Minibinder design against nitrogen regulation protein NR(II) from Enterobacterales

Target sequence: MATGTQPDAGQILNSLINSILLVDDELAVHYANPAAQQLLAQSARKLFGTPLPELLSYFSLNIGLMRESLEAGQGFTDNEVTLVIDGRSHILSLTAQRLPDNFILLEMARWITSAA

Starting binder, 65 residues: SDRSELAAAILERIAYGLGEENGVSEEDTEELVRFLEERRDSLSFAESLREIIDWIAALVAERNQ

Modelled complex:
Amino acid sequence: MATGTQPDAGQILNSLINSILLVDDELAVHYANPAAQQLLAQSARKLFGTPLPELLSYFSLNIGLMRESLEAGQGFTDNEVTLVIDGRSHILSLTAQRLPDNFILLEMARWITSAA
Amino acid sequence: SDRSELAAAILERIAYGLGEENGVSEEDTEELVRFLEERRDSLSFAESLREIIDWIAALVAERNQ
Repeated sequence: MATGTQPDAGQILNSLINSILLVDDELAVHYANPAAQQLLAQSARKLFGTPLPELLSYFSLNIGLMRESLEAGQGFTDNEVTLVIDGRSHILSLTAQRLPDNFILLEMARWITSAA
Repeated sequence: SDRSELAAAILERIAYGLGEENGVSEEDTEELVRFLEERRDSLSFAESLREIIDWIAALVAERNQ
């Protein structure tokens, strides 16, 4: 597995199909790719400026722990984040990375785990 | 730095994504990306993001005249 900051082909492909959100410290949305707009069932226009938790009926992300990791200069990963949108439950893997000017890059990948 | 390279890659991806979503030609989006690259050391991340949004909005407004 490559170490370093340059994305490899696997990371690039995941970014193309994953939900990508750019948020500020208040988790207000500044950018959402098409996959994220589909996941959140909202257009980019309606998403802009809205705190992410306000868009969801339920969001299991431990925001405090995420912020602690990012403030420590680390990335954050939670492999089993649950969110509910329009009565539908999604179980996702979430990564967060600090960007300049206090922006946070959120990337969510679908890991559909049935209760079977 | 490593975060600077990631930030630049994210801005480029956002520029192309927004251009495509708004029917902006690839040539015009490439011009925006070159503009940002030339000013990478003088524009903050927040300023670059605002430039992308304003640039795309201006192109869309011209098309709708």

The site was a largely hydrophobic patch of NR(II) strands and neighbouring loops. Along the binder's first helix, R3, L6, A7 and I10 met target G73, L99, P100 and L105, respectively. Farther on, binder R13 lay against target I20, binder I14 and L18 against target Y31, and binder E21 against target P34. The binder's third helix presented F45 and L49 to target L22 and F103, while binder residues 44 to 46 hydrogen bonded to target D101.

Nothing here was tested at the bench: the structures and all changes in binding are computational predictions. Edits always refer to the binder, and each round was built on and compared with the current lead, initially the starting design.

Round 1. R3I/A7V changed two residues early in the first helix. R3 had hydrogen bonded to the backbone of target G73, and A7 had rested on target P100. Computed binding went down sharply, and the variant could not be placed reliably on the target. Isoleucine cannot make that side-chain hydrogen bond, and valine may have crowded the proline, but either edit could have been responsible.

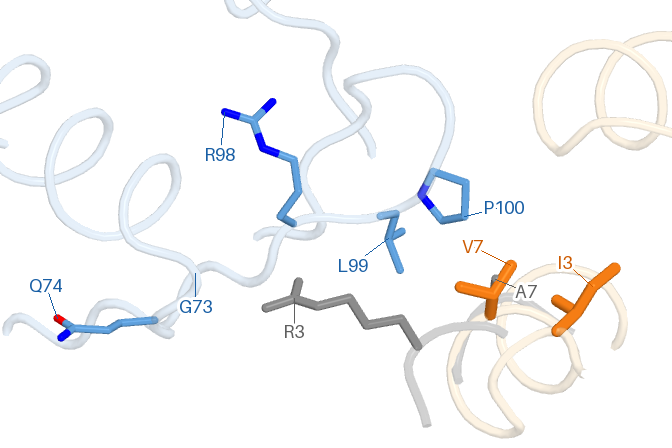
R3I/A7V overlaid on the earlier pose near target G73, R98 and P100, with old side chains gray, new ones orange and target residues blue. In every panel, a dashed line is a polar contact in that particular model; the text counts only contacts that most of the models share.

Round 2. R3E/A7K put charged residues at the same positions, replacing the arginine that reached target G73 and the alanine beside target P100. The result was a large predicted loss, with no dependable binding pose. Lysine may have been too long for the space a methyl group had filled, although its effect could not be separated from the charge reversal at position 3.

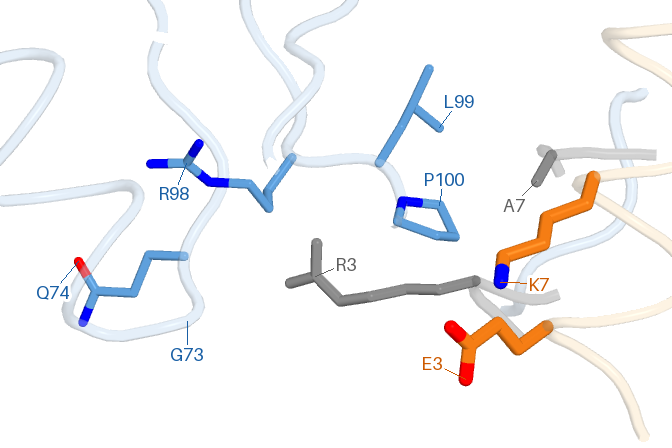
R3E/A7K superimposed on the earlier pose, with target G73, R98, L99 and P100.

Round 3. A46V/L49M altered the third helix. A46 had touched target D101 and hydrogen bonded to it through its backbone, while L49 had lain against target L22 and F103. This variant was expected to be a much weaker binder, and its position on the target was uncertain. Valine branches close to the backbone and might have disturbed the approach of D101. Alternatively, flexible methionine might have filled the leucine's space poorly.

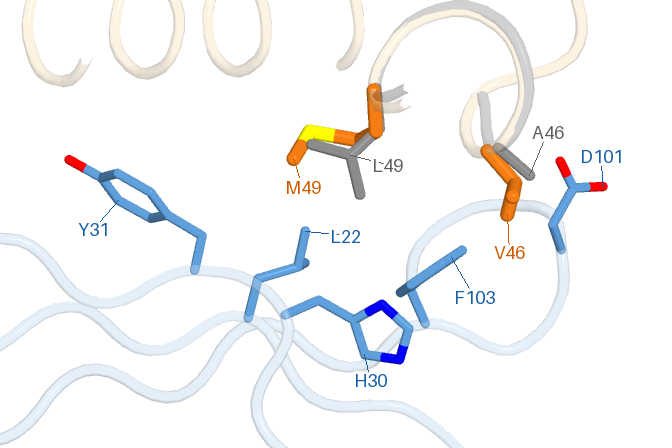
A46V/L49M laid onto the earlier pose beside target L22, D101 and F103.

Round 4. L18I/F45H replaced the leucine on target Y31 and the phenylalanine nestled among target L22, L99, P100 and F103. The backbone of F45 had also bonded to target D101. Predicted binding was far weaker, and no convincing complex emerged. A smaller, more polar histidine ring seems a poor match for such hydrophobic surroundings, though the changed branching at position 18 may also have mattered.

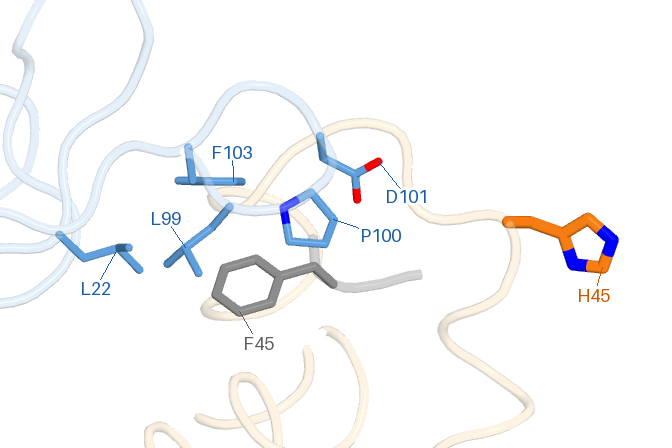
F45H overlaid on the earlier pose among target L22, L99, P100, D101 and F103.

Round 5. A7M/R50K lengthened the residue on target P100 and exchanged an arginine that had no persistent contact with the target. The modelled interface deteriorated badly, leaving no trustworthy pose. Since R50K kept its charge and lay outside the contacts, A7M was the likelier cause. Valine, lysine and methionine at position 7 had each accompanied a large predicted loss, suggesting little room there, though none was tried alone.

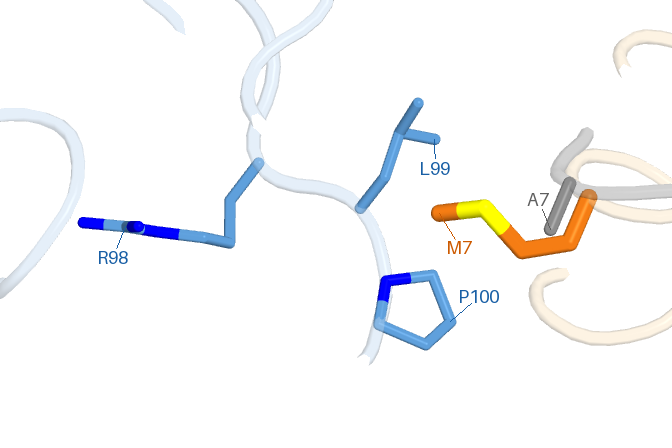
A7M superimposed on the earlier pose next to target R98, L99 and P100.

Round 6. I14R/E21V swapped the isoleucine against target Y31 for a charged residue and the glutamate against target P34 for a hydrophobic one. Computed binding fell steeply, and the binder had no well-defined placement. Arginine may have brought a charge into a spot better suited to nonpolar packing. Valine, which is shorter than glutamate and less favorable in helices, could have added to the cost.

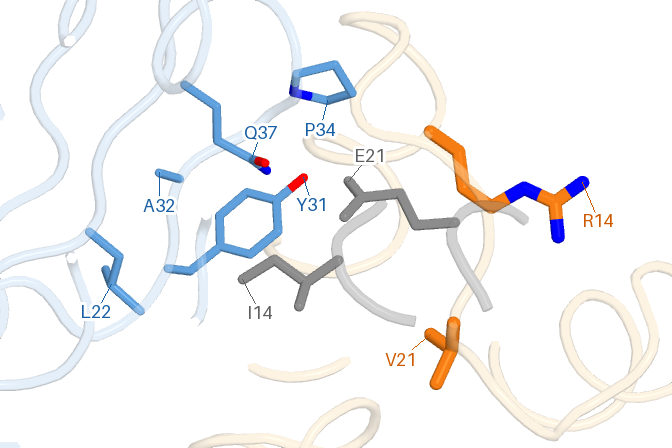
I14R/E21V laid onto the earlier pose near target Y31, A32, P34 and Q37.

Round 7. D2S removed a negative charge near the binder's N-terminus, where aspartate had made no lasting contact with the target. Predicted binding was essentially unchanged, and the starting design remained the current lead. Serine did not engage the target either, which probably explains why the exchange mattered so little.

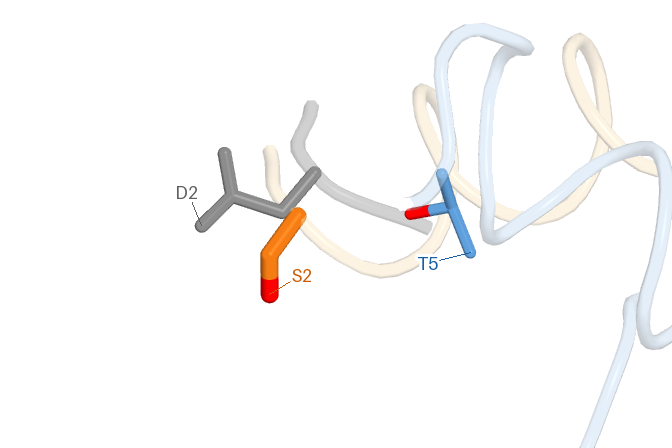
D2S shown with target T5.

Round 8. I10T/A46K replaced the isoleucine on target L105 and the alanine that touched and bonded to target D101. Computed binding went up substantially, and this variant became the current lead. T10 now rested on target L99. K46 kept the backbone hydrogen bond and the packing with D101, and also reached target F103, while binder E21 lost its contact with target P34. Lysine's long hydrocarbon stem may have covered the aromatic ring, with its positive tip suited to the nearby aspartate, although no salt bridge was seen. The smaller threonine may also have let the first helix sit more comfortably. Neither edit was isolated, so both were carried forward with shared credit.

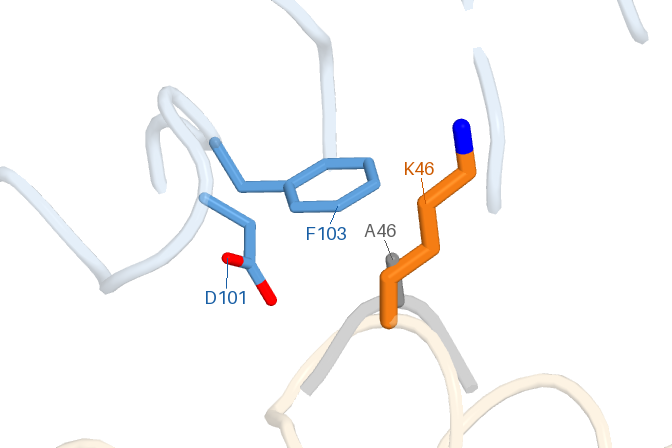
A46K beside target D101 and F103.

Round 9. R3N/T10S shortened two side chains. In the current lead, R3 only grazed target G73 and R98, whereas T10 sat against target L99. The pair gave a predicted loss. N3 was left brushing R98, and S10 made only faint contact with target L99 and L105. Removing threonine's methyl group plausibly loosened the packing, though the shorter residue at position 3 may have contributed.

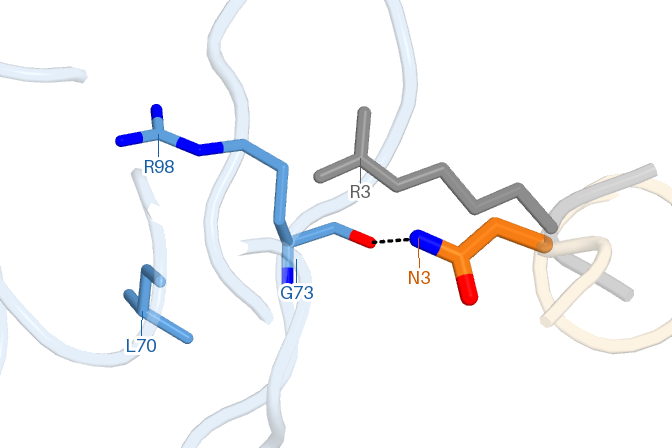
R3N with target L70, G73 and R98.

Round 10. F45V/L49F moved aromatic bulk one turn along the third helix. F45 had contacted target L22, L99, P100, D101 and F103, and L49 had shared L22 and F103 with it. Predicted binding was much weaker, with no reliable docking arrangement. Valine probably left part of the F45 site empty, and a ring at position 49 may not have fitted. Keeping both residues hydrophobic was not enough, which suggests that shape mattered too.

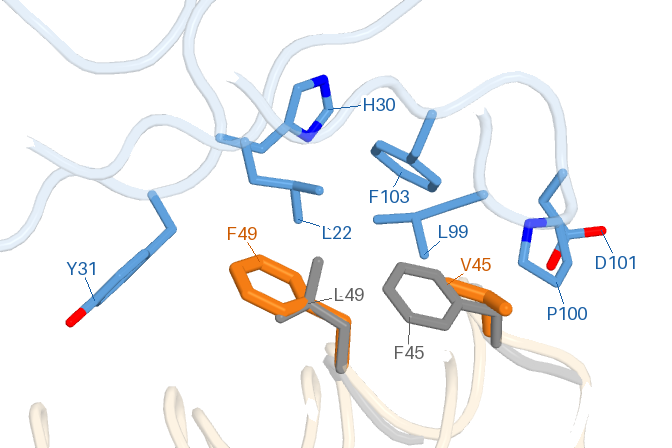
F45V/L49F overlaid on the earlier pose, with target L22, H30, L99, P100 and F103.

Round 11. R3E/I14V reversed the charge of the arginine that skimmed target G73 and R98, and trimmed the isoleucine on target Y31. The modelled interface improved, and both edits entered the current lead. E3 formed a salt bridge with target R98 and lay against target L99 and P100, while V14 stayed on Y31. Replacing like charges with an attractive pair is an appealing explanation, but I14V may have helped as well. R3E had also appeared in round 2, so suspicion for that result shifted toward A7K, with the caveat that the rest of the binder had since changed.

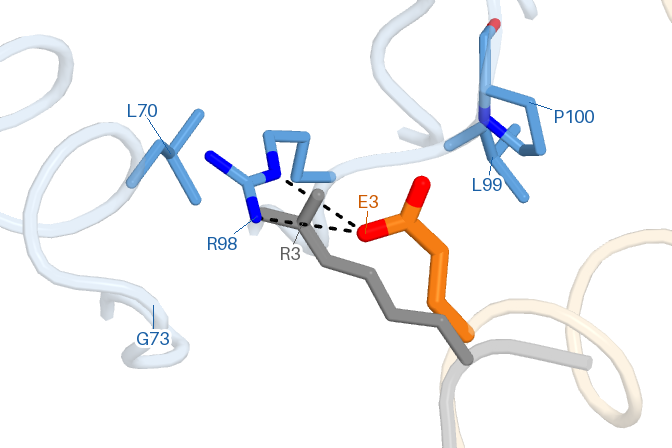
R3E near target G73, R98, L99 and P100.

Round 12. L6F/K46N enlarged the leucine lying on target Q97 and L99 and shortened the lysine that met target D101 and F103. A large predicted loss followed, and the model settled on no credible pose. The rigid phenyl ring may have crowded the target strand, while asparagine lacked lysine's reach and charge. Alanine at position 46 had supported a defined pose in the starting design, so the absence of lysine was unlikely to be the whole explanation.

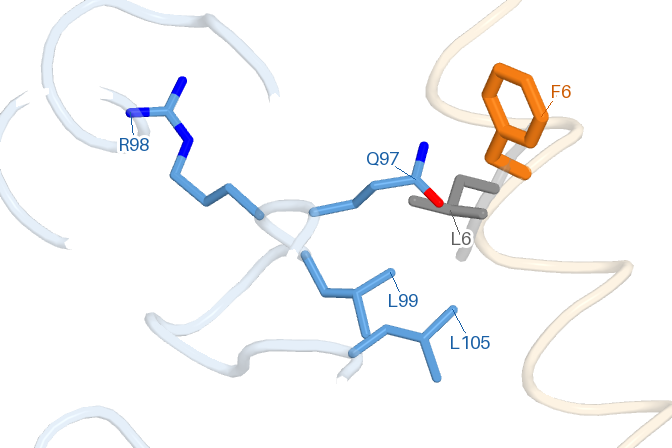
L6F laid onto the earlier pose beside target Q97, R98, L99 and L105.

Round 13. E3N, made alone, replaced the glutamate that paired with target R98 and touched target L99 and P100. The variant was expected to be a far weaker binder. N3 had no sustained contact with the target, and the binder shifted its pose. Shorter and uncharged, asparagine presumably could keep neither the salt bridge nor the packing. This single edit supported the importance of E3 in the current lead, although earlier leads had occupied the site without that bridge.

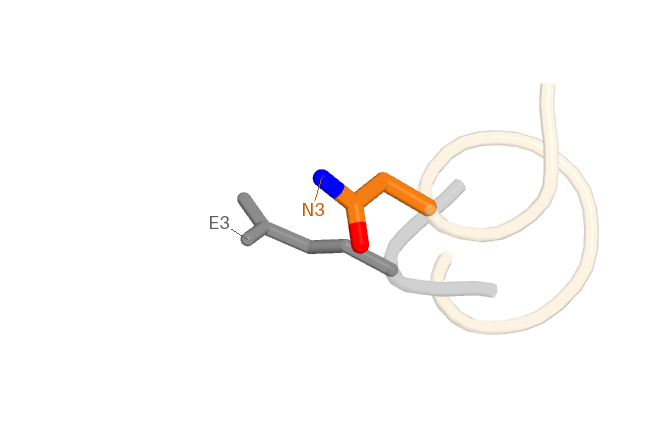
E3N, with the previous binder superimposed on the new pose and no target residue near enough to draw.

Round 14. T10M put a longer, nonpolar side chain in place of the threonine on target L99. Computed binding went down. M10 reached target Y31 and L105 but gave up L99, so greater reach did not mean a better fit. Together with the isoleucine and serine variants, this suggested that position 10 suited a compact side chain just large enough to sit on L99.

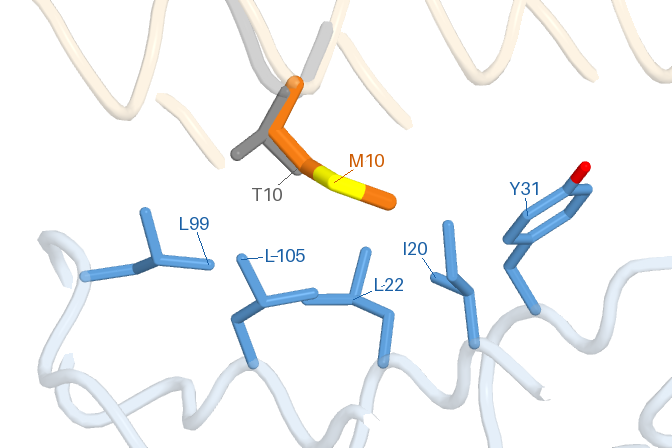
T10M among target I20, L22, Y31, L99 and L105.

Round 15. L49A cut back the leucine that by then contacted target L22, H30 and F103. The modelled interface deteriorated severely, and the binder could no longer be positioned with confidence. Alanine probably left a gap in the hydrophobic contact beside binder F45. Unlike the earlier methionine and phenylalanine variants, this one tied the predicted loss to position 49 alone.

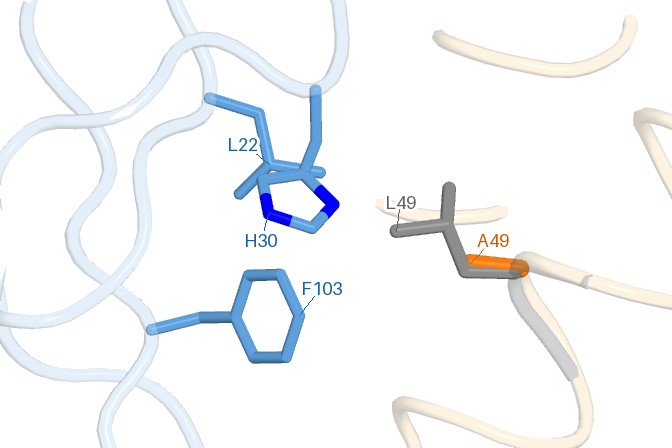
L49A overlaid on the earlier pose near target L22, H30 and F103.

Round 16. I53Y introduced an aromatic residue farther along the third helix, where isoleucine had only just reached target F48. Predicted binding was stronger, and the edit was kept. Y53 lay against F48 and hydrogen bonded to the backbone of target H30. Tyrosine apparently suited this edge of the site because its ring could span the gap to F48 while its hydroxyl found a polar partner.

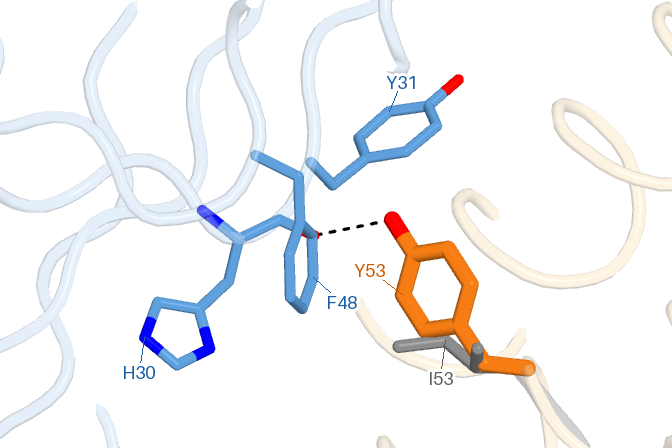
I53Y with target H30, Y31 and F48.

The best design overall came from round 16 and carried R3E/I10T/I14V/A46K/I53Y. It was expected to bind far more strongly than the starting design, and its interface was modelled with confidence. In that model, binder E21 again touched target P34 and also hydrogen bonded to target Q37.

Final sequence: SDESELAAATLERVAYGLGEENGVSEEDTEELVRFLEERRDSLSFKESLREIYDWIAALVAERNQ

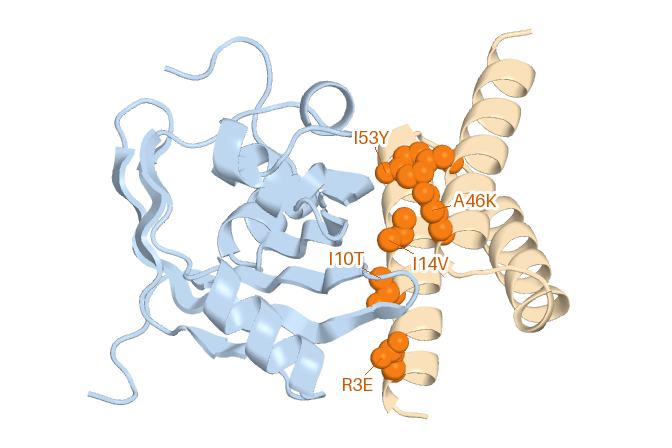
The whole final complex, with the target pale blue, the binder pale orange and side chains that differ from the start as orange spheres.

For this target, the predictions favored a hydrophobic centre, with binder F45 and L49 covering target L22 and F103. Around it they favored an acidic residue at binder position 3 facing target R98, a compact threonine at 10 on target L99, and a tyrosine at 53 reaching target F48 and the H30 backbone. Single edits supported the choices at 3, 10, 49 and 53. Evidence from paired edits was less certain, but pointed to leucine at 6, alanine at 7 against target P100, a modest aliphatic residue at 14 on target Y31, and lysine at 46, with the backbones of 45 and 46 bonded to target D101. The predictions argued against shrinking or reshaping binder F45 and L49, adding bulk at 6, 7 or 10, placing a charge at 14, and replacing E3 with a short neutral side chain.